Side-chain preferences of a minibinder against a Chloroflexota acyltransferase

The surface covered by the binder is a largely hydrophobic patch of helices, rich in aliphatic side chains and tryptophans and bordered by loops that carry arginines. It belongs to a phospholipid/glycerol acyltransferase domain-containing protein from unclassified Chloroflexota, and the binder is a helical miniprotein of 67 residues. All structures and outcomes described here are computed predictions, untested by experiment.

Target sequence: MGQAYGVRSRIARLIVRVLFAAVFHIRHCGTLPARGPLLVVANHQGWADGFVLAASFPLSAEVRLLGDREGTGKVWWWRAVLRAVGMVITIERTSTTADRAAIAATLAALERGQIVVVFAEGRVSRAESALGPFERGVGYLALRSGAPVLPVWLSGTAELYLRKELATIAGTPRVVPRGVPTKDATLVLARALHDDLARLEPSERAPEPARKRMRWLTNLF

Starting binder sequence: GDDEEEDRQDIKRVVRRFIRLLRREGAADLFFELLGMTEDEFLDHFGFTEEDKAALAAMLAEDDAAQ

The predicted pose of the binder on its target:
Amino acid sequence: MGQAYGVRSRIARLIVRVLFAAVFHIRHCGTLPARGPLLVVANHQGWADGFVLAASFPLSAEVRLLGDREGTGKVWWWRAVLRAVGMVITIERTSTTADRAAIAATLAALERGQIVVVFAEGRVSRAESALGPFERGVGYLALRSGAPVLPVWLSGTAELYLRKELATIAGTPRVVPRGVPTKDATLVLARALHDDLARLEPSERAPEPARKRMRWLTNLF
Amino acid sequence: GDDEEEDRQDIKRVVRRFIRLLRREGAADLFFELLGMTEDEFLDHFGFTEEDKAALAAMLAEDDAAQ
Repeated sequence: MGQAYGVRSRIARLIVRVLFAAVFHIRHCGTLPARGPLLVVANHQGWADGFVLAASFPLSAEVRLLGDREGTGKVWWWRAVLRAVGMVITIERTSTTADRAAIAATLAALERGQIVVVFAEGRVSRAESALGPFERGVGYLALRSGAPVLPVWLSGTAELYLRKELATIAGTPRVVPRGVPTKDATLVLARALHDDLARLEPSERAPEPARKRMRWLTNLF
Repeated sequence: GDDEEEDRQDIKRVVRRFIRLLRREGAADLFFELLGMTEDEFLDHFGFTEEDKAALAAMLAEDDAAQ
């Protein structure tokens, strides 16, 4: 796990930031804090979501992602770069038995004052669609850690093409006092966190260009 | 086809922009060290000709001078 967030992790985030700036246009609404502990909950529409968040927080921030690397893609060169970065910043979640290790690593990262991103829907929507229900586990992490929970809505990441406008829309952190993570408490909190995030969904979509260049980026992973 | 050629040119534009931005952030040397290849080898993977490399080198030199 590495006890420090190290220079390698910050450089990995800088590389992603530069790569995404070369390909897309990312707008940032609301505040992405530089300091943890912070649990970030976001919707999940495609492979780029974690990288967009990793690129968007201040470079002084110690950002980690909870999840798996996803997908296969057609352009392996970009995949190699993004895979290397993902290995540095991701807390990998694999099987049900391995989930305990991922949970423990996440709680340890939060204890160290790091920022951990969770995609609480448990799946990738692959569409600009209404937010699905949250897995109960996000409520568990919040209650066990006592970390504030920041909802961040990701816009535009379901379909990717050159110079597409992507957005992060950060809400207000929810204060969650540390508590016993009973089934009922975790479920109630997961529902509240879902609603916090759902309120951030934009009412209007950005106009689409007449021609979409490099649309194969959508299936990179 | 013409679409495939456009994609190759778009990729080259993205790669050039990526390298220029990396240089501006002072991260280019470390990036290539971490990747385990030279800038030249990296550009070869994206089909840069010697003419393409020379043009990029000129752009980077202008960026350094303008600072």

At the outset, the binder's first helix supplies most of the interface. Its D3, E6 and D10 form salt bridges with target R211 or R213, while its V14, F18, L21 and L22 lie along the target helix bearing V18, L19 and A22. The second helix meets target I11, I15 and V81, and the third meets target W77 and W78. Each design below is made from the best one so far, called the template, and is compared with it. Edits always refer to binder residues.

The first design carries F46M, and the predicted effect is inconsequential. In the third helix, F46 rests against target W77 and W78, whereas methionine reaches only W77. Binder V15 and F42 gain contact with W77 as binder H45 loses it, so the neighbours may make up for the missing ring. The starting binder remains the template.

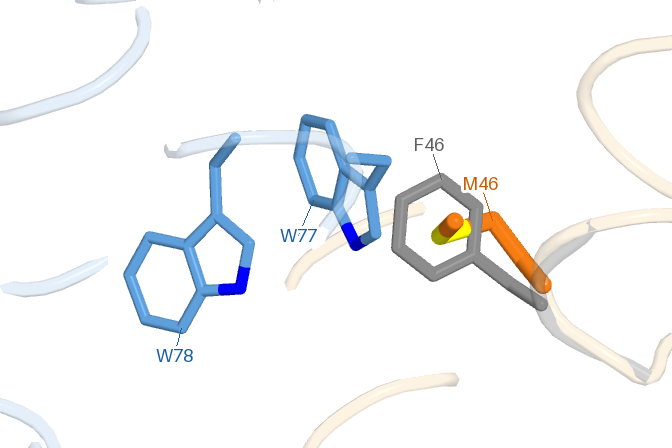
F46M beside target W77 and W78, with the old side chain in gray, the new one in orange and target residues in blue. The close-ups each come from a single predicted structure, whose polar contacts are dashed; the text follows the consensus of the predictions, so the two can differ.

With F18K installed, the design is predicted to be a far inferior binder. F18, in the first helix, lies against target V18 and L19, and the lysine variant cannot be placed reliably on the target. A plausible reason is the cost of burying a charge among aliphatic side chains that offer it no partner. The edit is dropped.

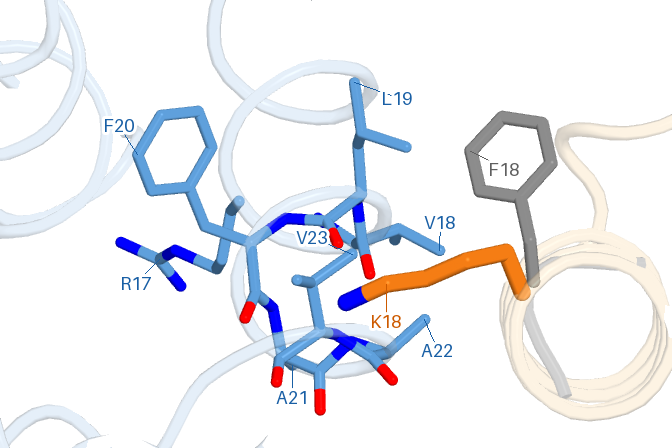
F18K laid onto the template's pose, with target residues including V18, L19 and A22.

The design with D10E/R17V is expected to underperform the template by a wide margin. Both positions are in the first helix. D10 touches target L162 and M214 and pairs with R213, while binder R17 rests on target A22 and hydrogen-bonds to the backbone of A21, despite the like charge of target R163 nearby. The variant has no dependable modelled arrangement. Valine cannot make that side-chain hydrogen bond, and a longer acid may fit poorly, but the two effects cannot be separated. Neither edit is kept.

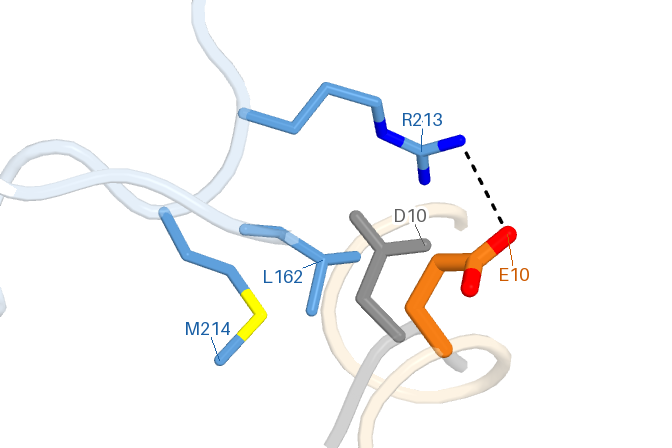
D10E with target L162, R213 and M214.

With E25S, the design likely ranks below the template as a binder. Both side chains, late in the first helix, touch target L14, so the contacts do not explain the loss. Serine may cover the leucine less fully or support the helix less well. E25 stays.

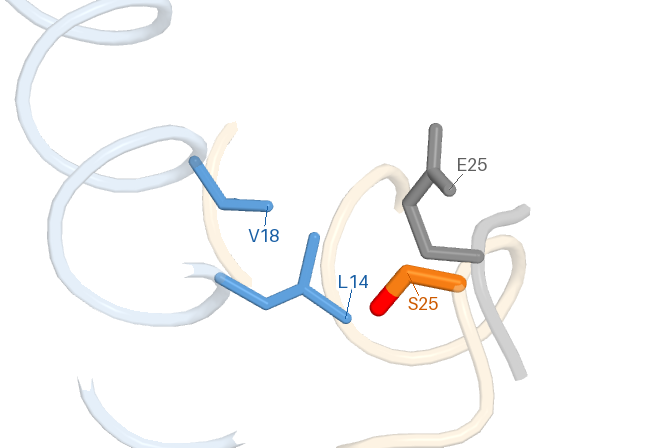
E25S with target L14 and V18.

Following E33S, the design is predicted to bind the target more tightly. Neither residue at this second-helix position makes lasting contact with the target. Elsewhere, binder D10 settles against target R213 and binder F42 against target W77, while binder D3 loses its salt bridge to R211 and binder F31 leaves V81. The benefit is presumably indirect, and this mixed exchange does not reveal its source. The design becomes the template.

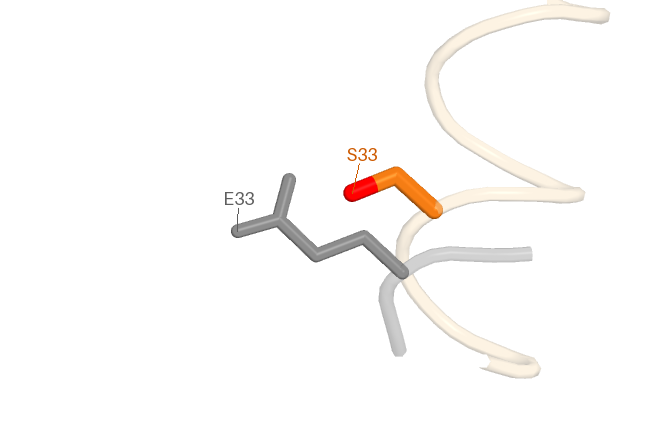
E33S, with no target residue near enough to be drawn.

For D7E, the computed verdict is beneficial. D7, early in the first helix, only grazes target M214 and W216, but glutamate lies against W216 and forms a hydrogen bond with it. The extra methylene appears to provide the reach needed to engage the tryptophan, which offers both a broad nonpolar face and a hydrogen-bond donor. The salt bridge from binder D3 to target R211 also returns. D7E joins E33S in the template.

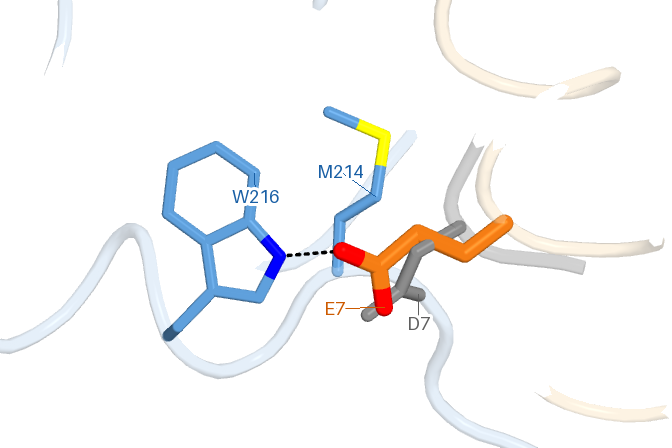
D7E with target M214 and W216.

With F18I in place, the model predicts a much inferior binder. In the current template F18 contacts target V18, L19 and W77, whereas isoleucine contacts L19, A22 and W78. Hydrophobicity alone therefore seems insufficient here: a short, β-branched side chain probably cannot fill the space as a flat aromatic ring does. F18 is retained.

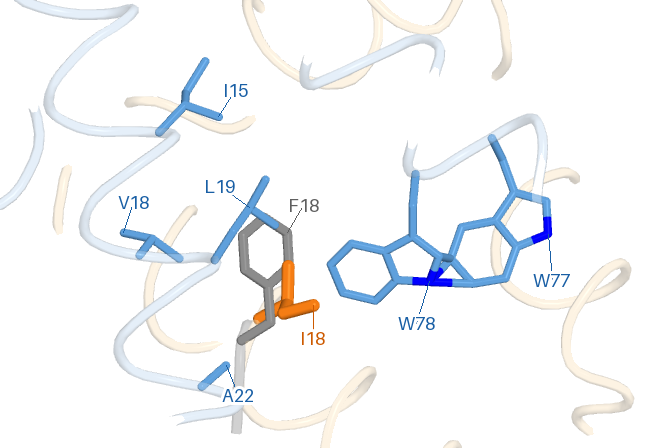
F18I with target I15, V18, L19, A22, W77 and W78.

The design with R13M/L21G is predicted to outbind the template. In the first helix, R13 sits close to the like charge of target R213, and methionine instead lies against target L162 and R163. Binder L21 covers target A21 and A22, while glycine merely brushes V18. Trading repulsion for nonpolar contact is an appealing explanation, although removing bulk at position 21 could also help the helix settle, and neither edit is tested alone. Both enter the template.

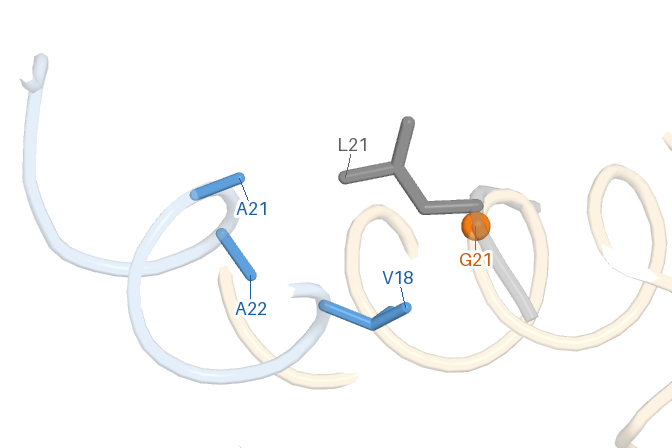
L21G with target V18, A21 and A22.

With L35I, the design likely ranks alongside the template in predicted binding. L35, in the second helix, has no persistent partner on the target. Isoleucine reaches target W77, and binder H45 gains contact with target W76, yet these additions bring no clear advantage. The template is unchanged.

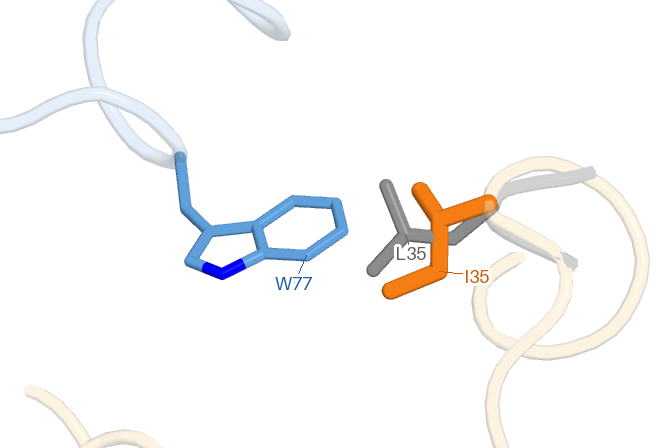
L35I with target W77.

Following E39L, the design is expected to bind about as tightly as the template. This third-helix position stays off the interface with either side chain, which may explain its tolerance. Binder V14 regains contact with target M214, and binder R17 its hydrogen bond to the backbone of target A21, without altering the outcome. The edit is not carried forward.

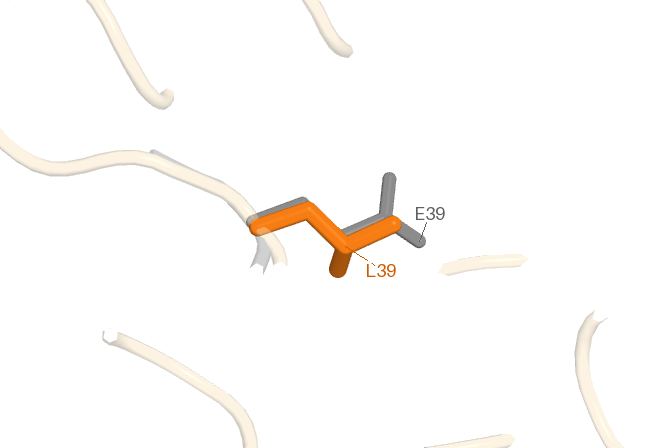
E39L, with no target residue close enough to show.

For L56F, the predicted effect is negligible. The position lies in the fourth helix, where neither leucine nor phenylalanine steadily engages the target, so the larger ring apparently has nothing to add. The template keeps L56.

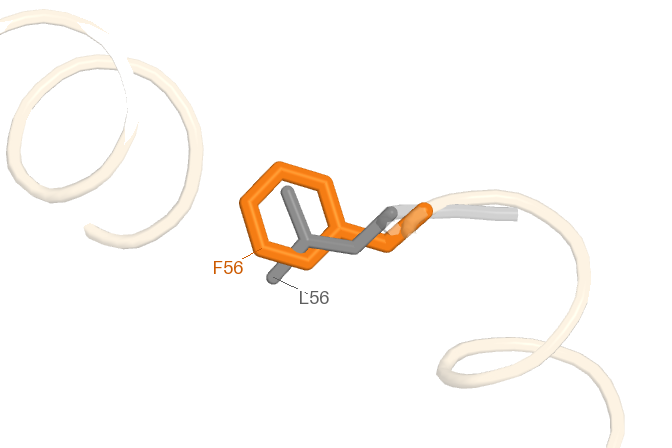
L56F, with no target residue within drawing range.

With V14S installed, the design is computed to be a far poorer binder. V14, midway along the first helix, sits against target A22, and the serine variant yields no trustworthy placement. Serine is smaller and polar, so it probably gives up a close nonpolar fit while putting a hydroxyl where water is scarce. The edit is discarded.

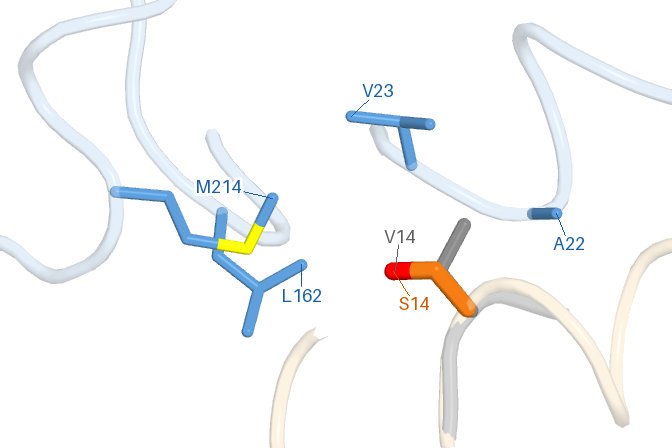
V14S laid onto the template's pose, with target A22, V23, L162 and M214.

The design with F31Y matches the template in predicted binding. From the second helix, F31 touches target I15 and V81 in the current template, while tyrosine keeps only I15. An aromatic ring on I15 may be enough, with the V81 contact dispensable. The template keeps phenylalanine.

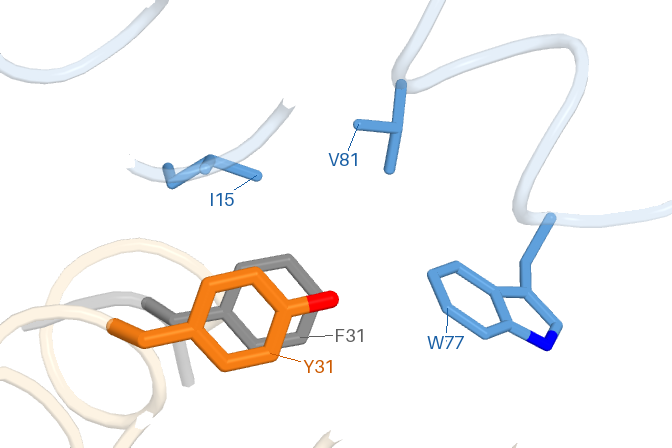
F31Y with target I15, W77 and V81.

With E6D, the design is expected to rank level with the template. Near the start of the first helix, E6 forms salt bridges with target R211 and R213 and leans on the latter. Aspartate preserves these interactions and adds a backbone hydrogen bond with R213, suggesting that charge matters more than length at this position. E6 is left in place.

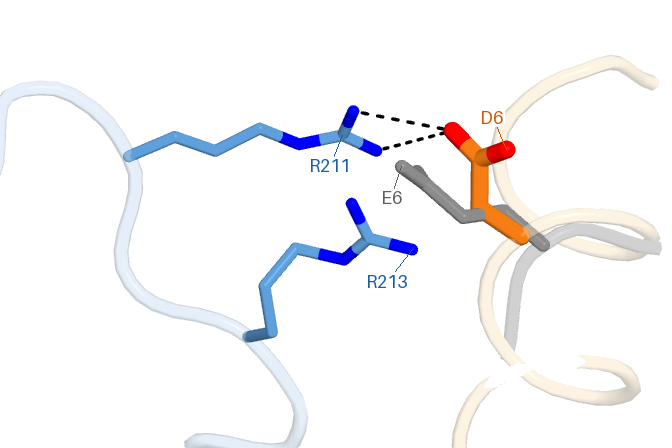
E6D with target R211 and R213.

Following F18Y, modelled binding is about as tight as the template's. F18 now contacts target I15, V18, L19 and W78. Tyrosine holds on to V18 and L19, although binder F42 and F46 both lose contact with target W77. Set beside the large losses with lysine and isoleucine, this result suggests that the aromatic ring is what the site requires. The hydroxyl brings no evident gain, and the edit is not adopted.

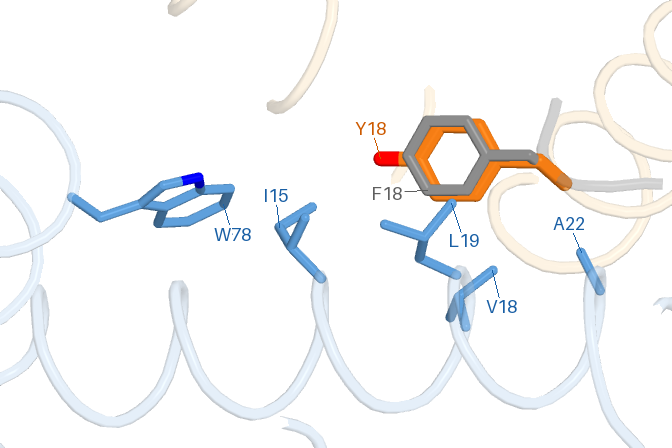
F18Y with target I15, V18, L19, A22 and W78.

For L56F/E62A, the computed verdict is neutral. Both positions belong to the fourth helix and have no sustained contact with the target before or after the change. Since L56F alone is also neutral, E62A probably has little effect of its own. Neither edit is retained.

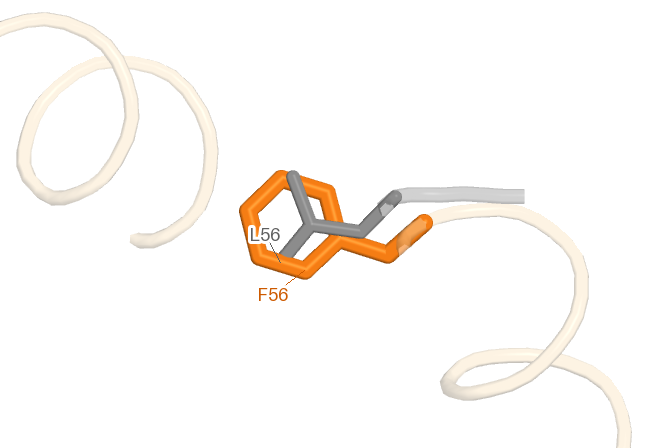
L56F in the L56F/E62A design, with no target residue near enough to be drawn.

With E7M/V14R installed, the design is predicted to be a greatly inferior binder. In the template, E7 rests on and hydrogen-bonds to target W216, and V14 lies against target A22. The variant cannot be positioned with confidence, so its contacts are unknown. A long, charged arginine may be ill suited to a site that also disfavours serine, but the loss of the glutamate could contribute too. Both edits are rejected.

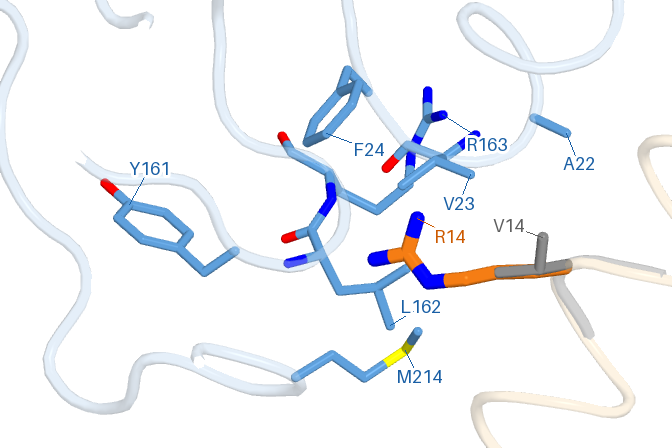
V14R laid onto the template's pose, with target residues including A22, V23, L162, R163 and M214.

The best design overall carries D7E/R13M/L21G/E33S. It is predicted to bind far better than the starting binder, and its interface is modelled with confidence.

Final binder sequence: GDDEEEERQDIKMVVRRFIRGLRREGAADLFFSLLGMTEDEFLDHFGFTEEDKAALAAMLAEDDAAQ

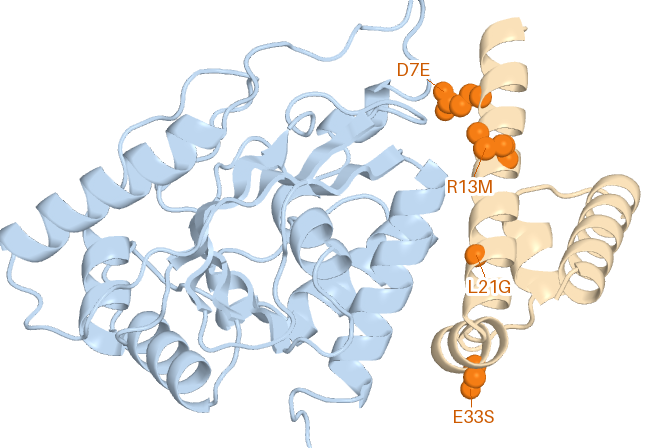
The whole final complex, with the target in pale blue, the binder in pale orange and the side chains that differ from the start as orange spheres.

The predictions favour a binder whose first helix carries the interface, with a nonpolar centre and an acidic end. The centre needs an aromatic ring at position 18, phenylalanine or tyrosine, over target V18 and L19, and appears to need a compact nonpolar residue such as valine at position 14, against target A22. At the acidic end, binder positions 3, 6 and 10 pair with target R211 and R213. Either acid serves at position 6, whereas position 7 prefers glutamate, which reaches target W216. Methionine at 13 and glycine at 21 are favoured as a pair, as is serine at 33 on its own, for reasons the contacts leave open. Around this core, binder L30 and F31 cover target I11, I15 and V81, and binder F42, H45 and F46 gather around target W77, with tyrosine tolerated at 31 and methionine at 46.

The same predictions argue against lysine or isoleucine at binder position 18, serine at 14 or 25, and the pairs D10E/R17V and E7M/V14R. They offer no gain from the added hydrophobic bulk at positions 39 and 56, which lie away from the target.